Designing a minibinder for an HD domain-containing protein

The binder covers a broad, mostly helical surface of an HD domain-containing protein from Actinomycetes, where nonpolar side chains lie among charged ones. All structures and binding outcomes here come from computation, and none has been measured.

The target sequence is: MHAHKLGVKPDPELLYLAAMFHDTGLLTPFSDVEQRFEVDGADHARKFLLDRGFSTATAETVWTAIALHTTPSIPDRMAPEIATTYLGVLTDVLGLGLDGLEPDQLGEILAVHPRGDFKNEFLRAYVDGLKNRPETTNGTVNSDVLEHFIPGFQRMTTVERIVGSPWPS

The starting binder, with 85 residues and three helices, is: RFTLRRFARSILRAFIFLLFFSSDSDDDDDDDDIFDEVFKVFKKIDKKFIEEIAKEYGIDDFDPEKLSPEEYAELFFEILAKEFA

A model of the two together, with the target as the first chain:
């Protein structure tokens, strides 16, 4: 939602960088088996910006936009770049807000950037990027993808973590 | 290589949707300007990185204005992967 950040528009250069880096953590050169893929992309975008003289504040805004791009309900309450990154990615992946686009606008976008076999390619990229670090998906939407595609994968749910804690009560 | 190319195409489509949601002013009837905004941002952000691409790939006649946004994004990720490897 463009929830009334009237007169404060997201910086299109920061949106471009957030878009370029947001899923890079799913690719081997950019993956760290010890952390969430969203953090991989966020870390690399922050380093990219700092190495090029951007302020710490700008680099942290982009870091946050990327780190949270798969987290529902929180980015909407944050800076314009963070909220817009989340909404735009969800439009592409899940079709969020498509009913707000005119059919001719959507047609022009897809003529220039066709989807092809996006649903299958996207899910395959998720499995391939996360299958060797399944623990990093616990408590995130990404574990649903692994549970669906990886035989024998068992999600570690919050209930299981609480019940299995060492506390006797 | 094919994975990076398809990845780059998907990212550029997501960027267009990001720009669409950022545009809430009363543009005339020129909603088509979103593609011009993509090219404007592409040409503006990274002149230095374009030079790095040409140097890394040994492309003496590299002209970033002859690349589509998808081709540029693919090269961007290939060179970035070397930087982080």
């Amino acid at each position: 939602m463009h929830a009334h950040k009237l007169g404060v528009k997201p910086d299109p250069e920061l949106l471009y960088l957030a878009a370029m880096f947001h899923d890079t953590g799913l690719l081997t050169p950019f993956s760290d088996v010890e952390q969430r893929f969203e953090v991989d992309g966020a870390d690399h975008a922050r380093k990219f910006l700092l190495d090029r003289g951007f302020s710490t504040a700008t680099a942290e805004t982009v870091w946050t936009a990327i780190a949270l791009h798969t987290t529902p309900s929180i980015p909407d309450r944050m800076a314009p770049e963070i909220a817009t990154t989340y909404l735009g990615v969800l439009t592409d992946v899940l079709g969020l807000g498509l009913d707000g686009l005119e059919p001719d606008q959507l047609g022009e976008i897809l003529a220039v950037h066709p989807r092809g076999d996006f649903k299958n390619e996207f899910l395959r990229a998720y499995v391939d990027g996360l299958k060797n670090r399944p623990e990093t998906t616990n408590g995130t939407v990404n574990s649903d993808v692994l549970e669906h595609f990886i035989p024998g994968f068992q999600r570690m749910t919050t209930v299981e973590r609480i019940v299995g804690s060492p506390w006797p009560s | 290589r094919f994975t990076l190319r398809r990845f780059a195409r998907s990212i550029l489509r997501a960027f267009i949707f990001l720009l669409f949601f950022s545009s809430d002013s009363d543009d005339d009837d020129d909603d088509d300007d979103i593609f011009d905004e993509v090219f404007k941002v592409f040409k503006k952000i990274d002149k230095k990185f374009i030079e790095e691409i040409a140097k890394e790939y040994g492309i003496d006649d590299f002209d970033p204005e002859k690349l589509s946004p998808e081709e540029y994004a693919e090269l961007f990720f290939e060179i970035l992967a070397k930087e982080f490897a």

Each variant adds replacements to the reference, the best binder so far, and is compared with it.

Would the F17Y, F21L, E70D variant outcompete the reference? In helix 1, binder Phe17 lies against target Gly88, Thr91, Asp92, Leu101, Leu106 and Ile109, and binder Phe21 against target Leu87, Gly88 and Thr91. Binder Glu70 hydrogen-bonds to target His113. No, it is predicted to lose. No reliable bound structure emerges, so the cause is unclear, though a hydroxyl at position 17 may suit its largely nonpolar surroundings poorly.

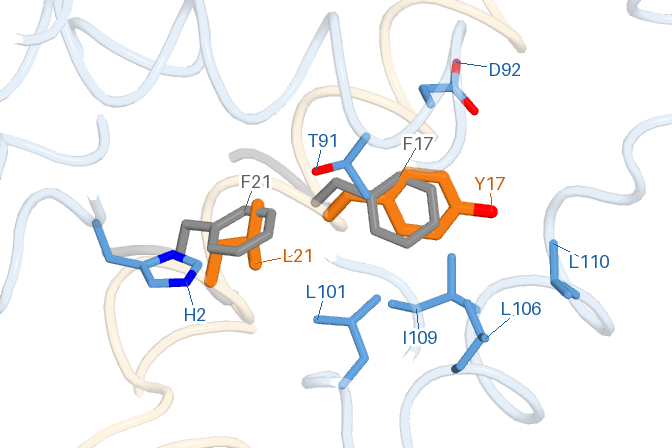
F17Y and F21L near target Thr91, Asp92, Leu101 and Ile109, with old side chains gray, new ones orange and target residues blue. Dashes in these pictures mark polar contacts in a single prediction; a bond that most other predictions lack is treated as absent in the text.

Does the F35Y, D46L variant hold the target more tightly? In helix 2, binder Phe35 rests on target Glu108, Ile109 and Val112, while binder Asp46 has no lasting contact. Seemingly not; its predicted grip loosens. Its placement is uncertain, so neither the added hydroxyl nor the lost charge can be singled out.

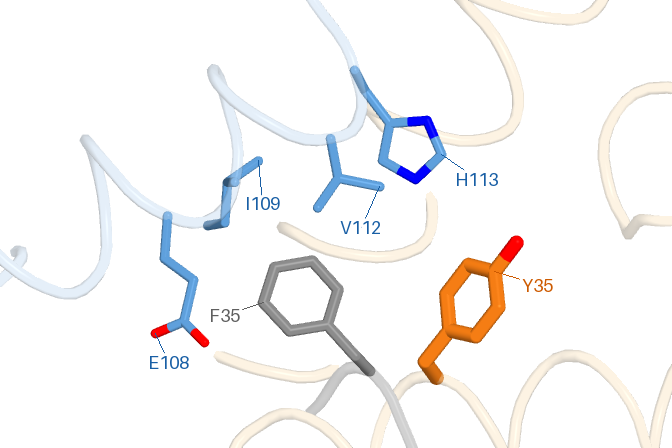
F35Y beside target Glu108, Ile109, Val112 and His113.

Do S10Y, F76M and F77N improve recognition? Binder Ser10 touches target Phe118. In helix 3, binder Phe76 meets target Met20, Phe21 and Phe48, and binder Phe77 meets target Met20 and Thr24. No, predicted recognition worsens. There is no dependable model of the complex, but removing both rings from around target Met20 plausibly costs nonpolar packing.

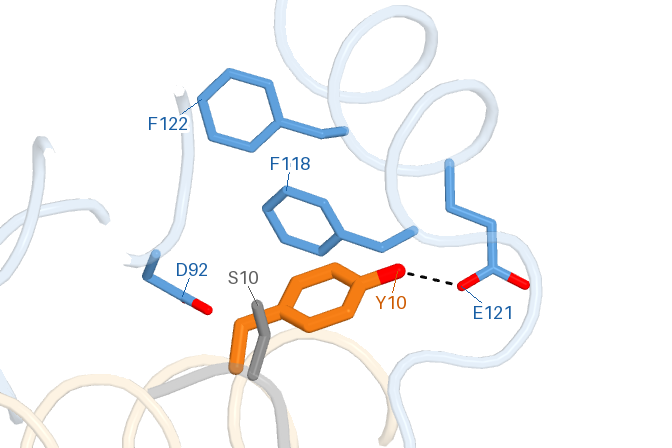
S10Y near target Asp92, Phe118, Glu121 and Phe122.

Are F21V and F49V expected to increase affinity? Binder Phe21 covers target Leu87, Gly88 and Thr91, and binder Phe49 leans on target Phe48. No; a decrease is expected. Both replacements trade a large ring for a short branched side chain, but without a trustworthy bound structure the loss cannot be assigned to either.

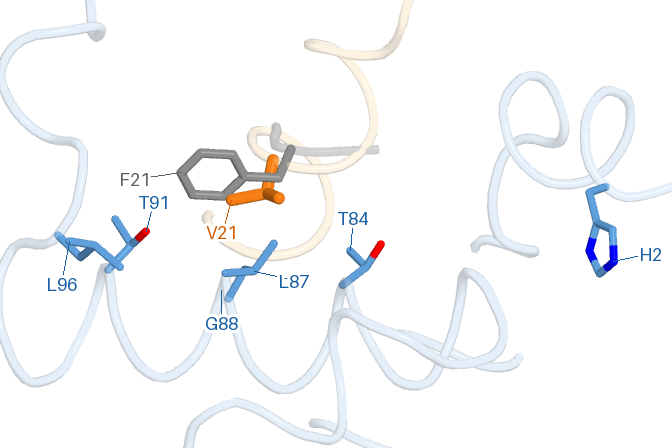
F21V near target Thr84, Leu87, Gly88 and Thr91.

Do F21T and F77Y help or hurt? Binder Phe21 again starts on target Leu87, Gly88 and Thr91, and binder Phe77 on target Met20 and Thr24. Neither; predicted binding is about the same. Binder Thr21 only grazes target Thr84, Gly88 and Thr91, while Tyr77 hydrogen-bonds to the target's Met20 backbone and touches its Thr24 and Leu27. Either the effects cancel or position 21 needs no ring. The reference stays the starting binder.

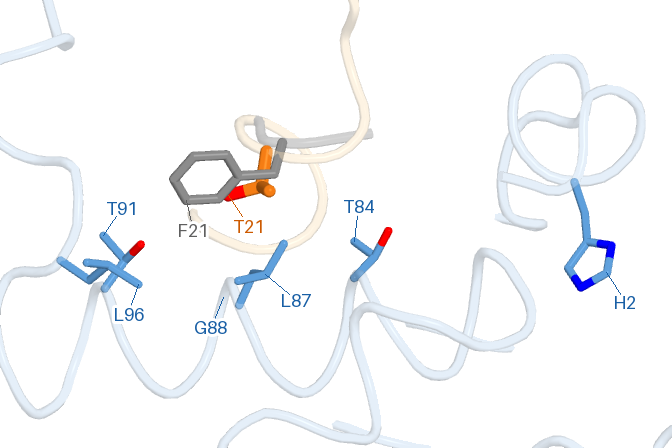
F21T near target Thr84, Leu87, Gly88 and Thr91.

Would I11Q with I53L be a gain or a loss? Binder Ile11 sits on target Ala19 and Met20, while binder Ile53 makes no consistent contact. A predicted gain, and this variant becomes the reference. Binder Gln11 still touches target Met20 and hydrogen-bonds to the backbone there and at Ala19, while Leu53 brushes target Phe48 and Arg52. Binder Phe2 also gains contact with target Leu27, and binder Leu12 with target Met20. An amide satisfying backbone groups that isoleucine could only cover is a likely explanation, although it is not tested alone.

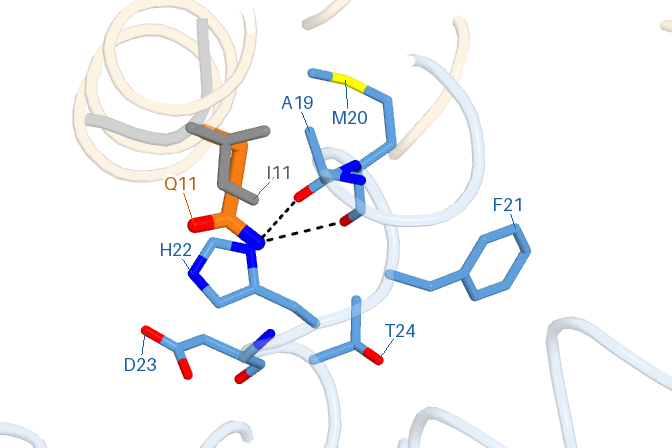
I11Q beside target Ala19, Met20, Phe21 and His22.

Would the K48R, A73Q variant outcompete this reference? Binder Lys48 forms a salt bridge with target Glu13, and binder Ala73 lightly touches target Met20. No, it is predicted to lose by a wide margin. No convincing complex emerges. Arginine keeps the charge, so crowding by the larger Gln73 is one possible cause.

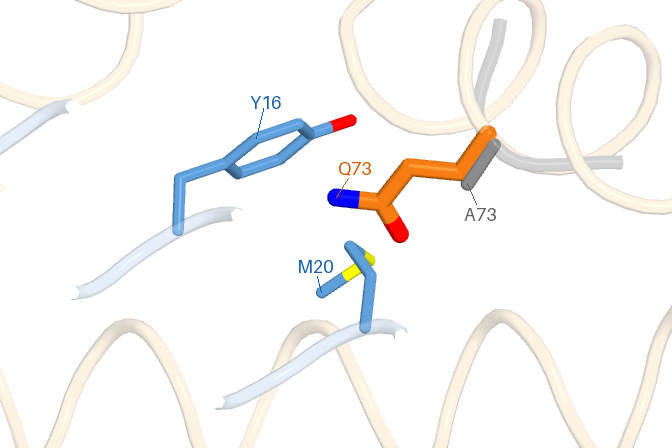
A73Q near target Tyr16 and Met20.

Does the S10N, F76T, L80Y variant hold on more tightly? Binder Ser10 skims target Asp92 and Phe118. Binder Phe76 and Leu80 share target Phe21 and Phe48, with the former also on Met20 and the latter on Phe30. Seemingly not; the modelled grip loosens. Binder Asn10 rests on target Phe118, but Thr76 only grazes target Tyr16, and Tyr80 finds no stable partner. Helix 3 apparently loses its fit on the aromatic patch.

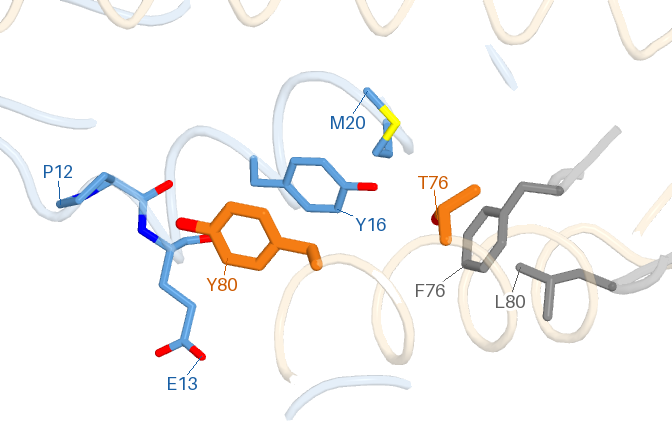
L80Y and F76T near target Pro12, Glu13, Tyr16 and Met20, with the old binder superposed on the new pose.

Do I16V and F35L improve recognition? Binder Ile16 touches target Ile109 and His113, and binder Phe35 now rests only on target Val112. Yes, predicted recognition improves, and both replacements carry forward. Binder Val16 keeps the same partners, while Leu35 reaches target Glu108, Ile109 and Val112. The smaller, still nonpolar pair may settle more comfortably around this target helix.

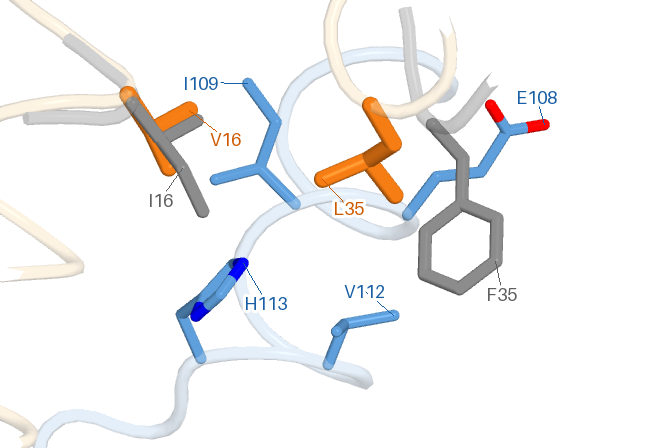
F35L and I16V beside target Glu108, Ile109, Val112 and His113.

Are A14Y, V41F and F77L expected to increase affinity? Binder Ala14 is just within reach of target His22 and Asp92, binder Val41 touches target Pro12, and binder Phe77 covers target Met20 and Thr24. No; a large decrease is expected. Binder Tyr14 meets target Ala19, His22, Gly88 and Val89 and hydrogen-bonds to the Thr85 backbone, yet binder Phe17 and Leu18 both leave target Gly88. Binder Phe41 keeps target Pro12, and Leu77 keeps only target Met20. Despite its new contacts, the tyrosine may wedge helix 1 away.

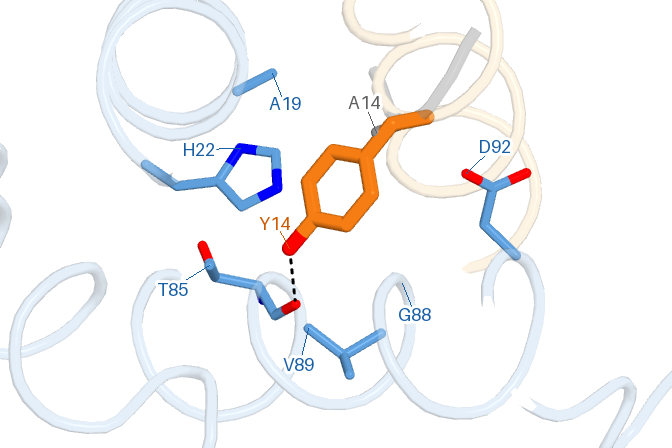
A14Y among target Ala19, His22, Thr85, Gly88, Val89 and Asp92.

Do I45E and L80M help or hurt? Binder Ile45 lies on target Tyr16, and binder Leu80 on target Phe21, Phe30 and Phe48. They hurt predicted binding badly. Binder Met80 keeps the same partners, but Glu45 leaves target Tyr16 for Pro12 and Glu13. Losing nonpolar contact while bringing negative charges together is the likelier cause.

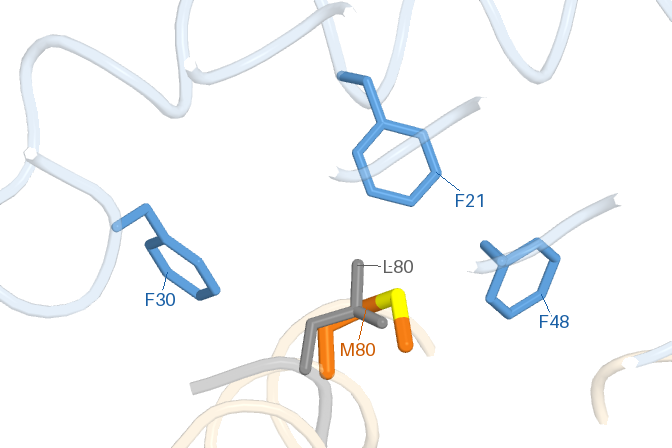
L80M against target Phe21, Phe30 and Phe48.

Would F17H with F84M be a gain or a loss? Binder Phe17 spans target Gly88, Thr91, Asp92, Leu101, Leu106 and Ile109, while binder Phe84 meets target Phe30, His44 and Lys47. A large predicted loss. Binder His17 keeps only target Gly88, Thr91 and Asp92, and Met84 loses target Lys47. The smaller, polar histidine probably serves the leucine and isoleucine side of this pocket poorly.

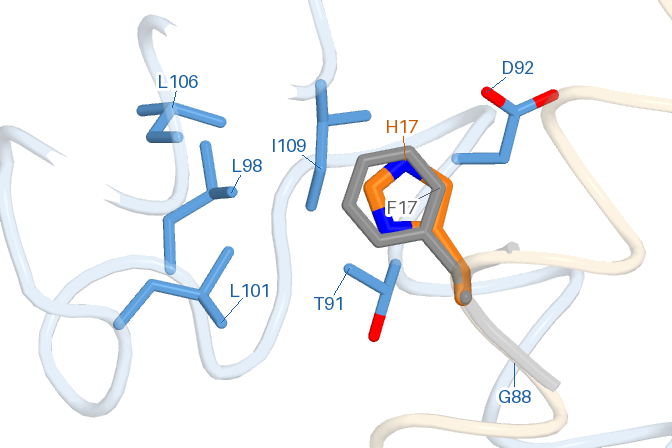
F17H near target Gly88, Thr91, Asp92, Leu101, Leu106 and Ile109.

Would the L4T, A14E variant outcompete the reference? Binder Leu4 brushes target Leu27, and binder Ala14 brushes target His22 and Asp92. No, the prediction has it losing. Binder Thr4 holds no contact. Binder Glu14 hydrogen-bonds to target His22 and touches Val89, but sits against the likewise negative Asp92. Binder Gln11 loses its bond to the target's Met20 backbone, and binder Phe17 leaves target Gly88. As with tyrosine, bulk at position 14 seems to disturb its neighbors, here with repulsion added.

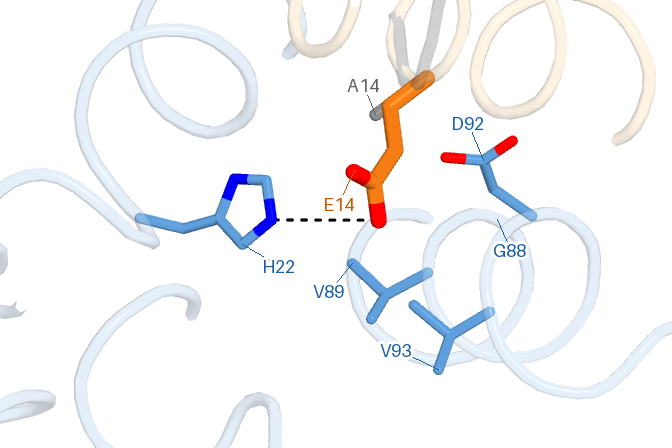
A14E near target His22, Gly88, Val89 and Asp92.

Does the F21I, V41K, F84L variant hold the target more tightly? Binder Phe21 covers target Leu87, Gly88 and Thr91, binder Val41 touches target Pro12, and binder Phe84 meets target Phe30, His44 and Lys47. Seemingly yes; its modelled grip tightens, making it the reference. Binder Ile21 lies on target Thr84 and Leu87, Lys41 has no regular partner, and Leu84 keeps target Phe30 and His44. Binder Asp31 gains a backbone hydrogen bond with target Gln105, while binder Leu12 leaves target His113. These contacts do not readily explain the improvement.

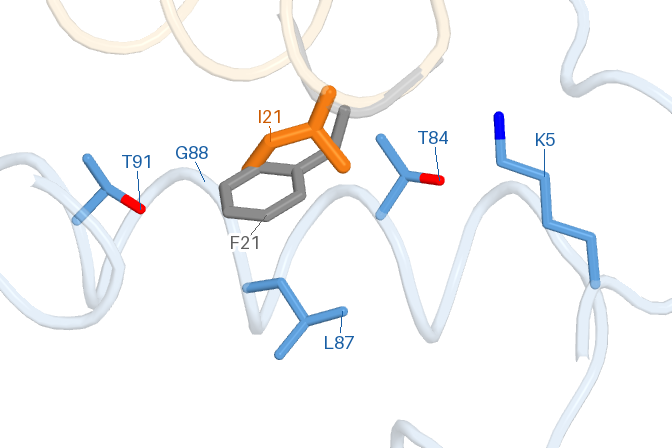
F21I near target Thr84, Leu87, Gly88 and Thr91.

Do F39P, K48E and E83V improve recognition? Binder Phe39 rests on target Ile109, binder Lys48 pairs with target Glu13, and binder Glu83 sits near the like charge of target Asp51. No, predicted recognition worsens sharply. None of the new residues keeps a contact. Binder Leu12, Phe42 and Phe49 gain partners, but binder Phe2, Arg6 and Ser10 lose target Ala125, Glu121 and Phe118, respectively. Proline may distort helix 2, and the charge reversal turns a salt bridge into potential repulsion.

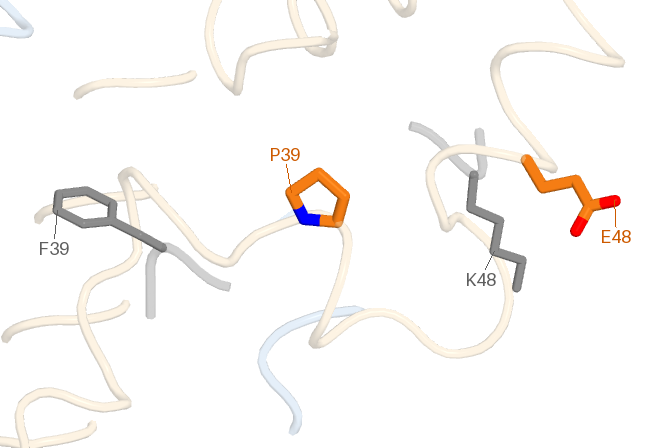
F39P and K48E, with the old binder superposed on the new pose and no target residue near enough to draw.

The best design overall carries I11Q, I16V, F21I, F35L, V41K, I53L and F84L. It is predicted to bind far better than the starting binder, with a confidently modelled interface.

Its sequence is: RFTLRRFARSQLRAFVFLLFISSDSDDDDDDDDILDEVFKKFKKIDKKFIEELAKEYGIDDFDPEKLSPEEYAELFFEILAKELA

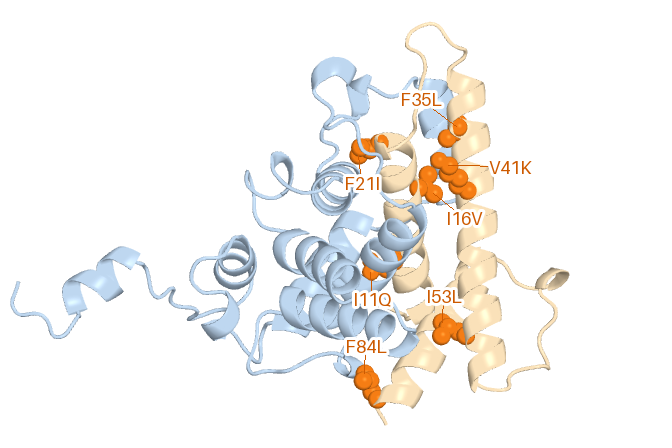
The final complex, with the target pale blue, the binder pale orange and side chains that differ from the start as orange spheres.

What does this target want from a binder? Every variant combines replacements, so each preference is an inference. In helix 1, the predictions favor a glutamine at 11 for the backbone of target Ala19 and Met20, a small residue at 14, and a nonpolar ring at 17. Binder Phe15 and Leu18 add packing, and binder Arg6 and Arg13 pair with target Glu121 and Asp92, though these are never varied.

In helices 2 and 3, the predictions favor nonpolar residues at 39 and 45 and lysine at 48, opposite target Glu13. They also favor rings at 76 and 77 and leucine at 80, over target Met20 and its neighboring phenylalanines. Modest aliphatic side chains suffice at binder positions 16, 21, 35 and 84.

The predictions weigh against bulk at binder position 14 and possibly 73, polar rings at 17, proline in helix 2, and acidic side chains facing target Glu13 or Asp92.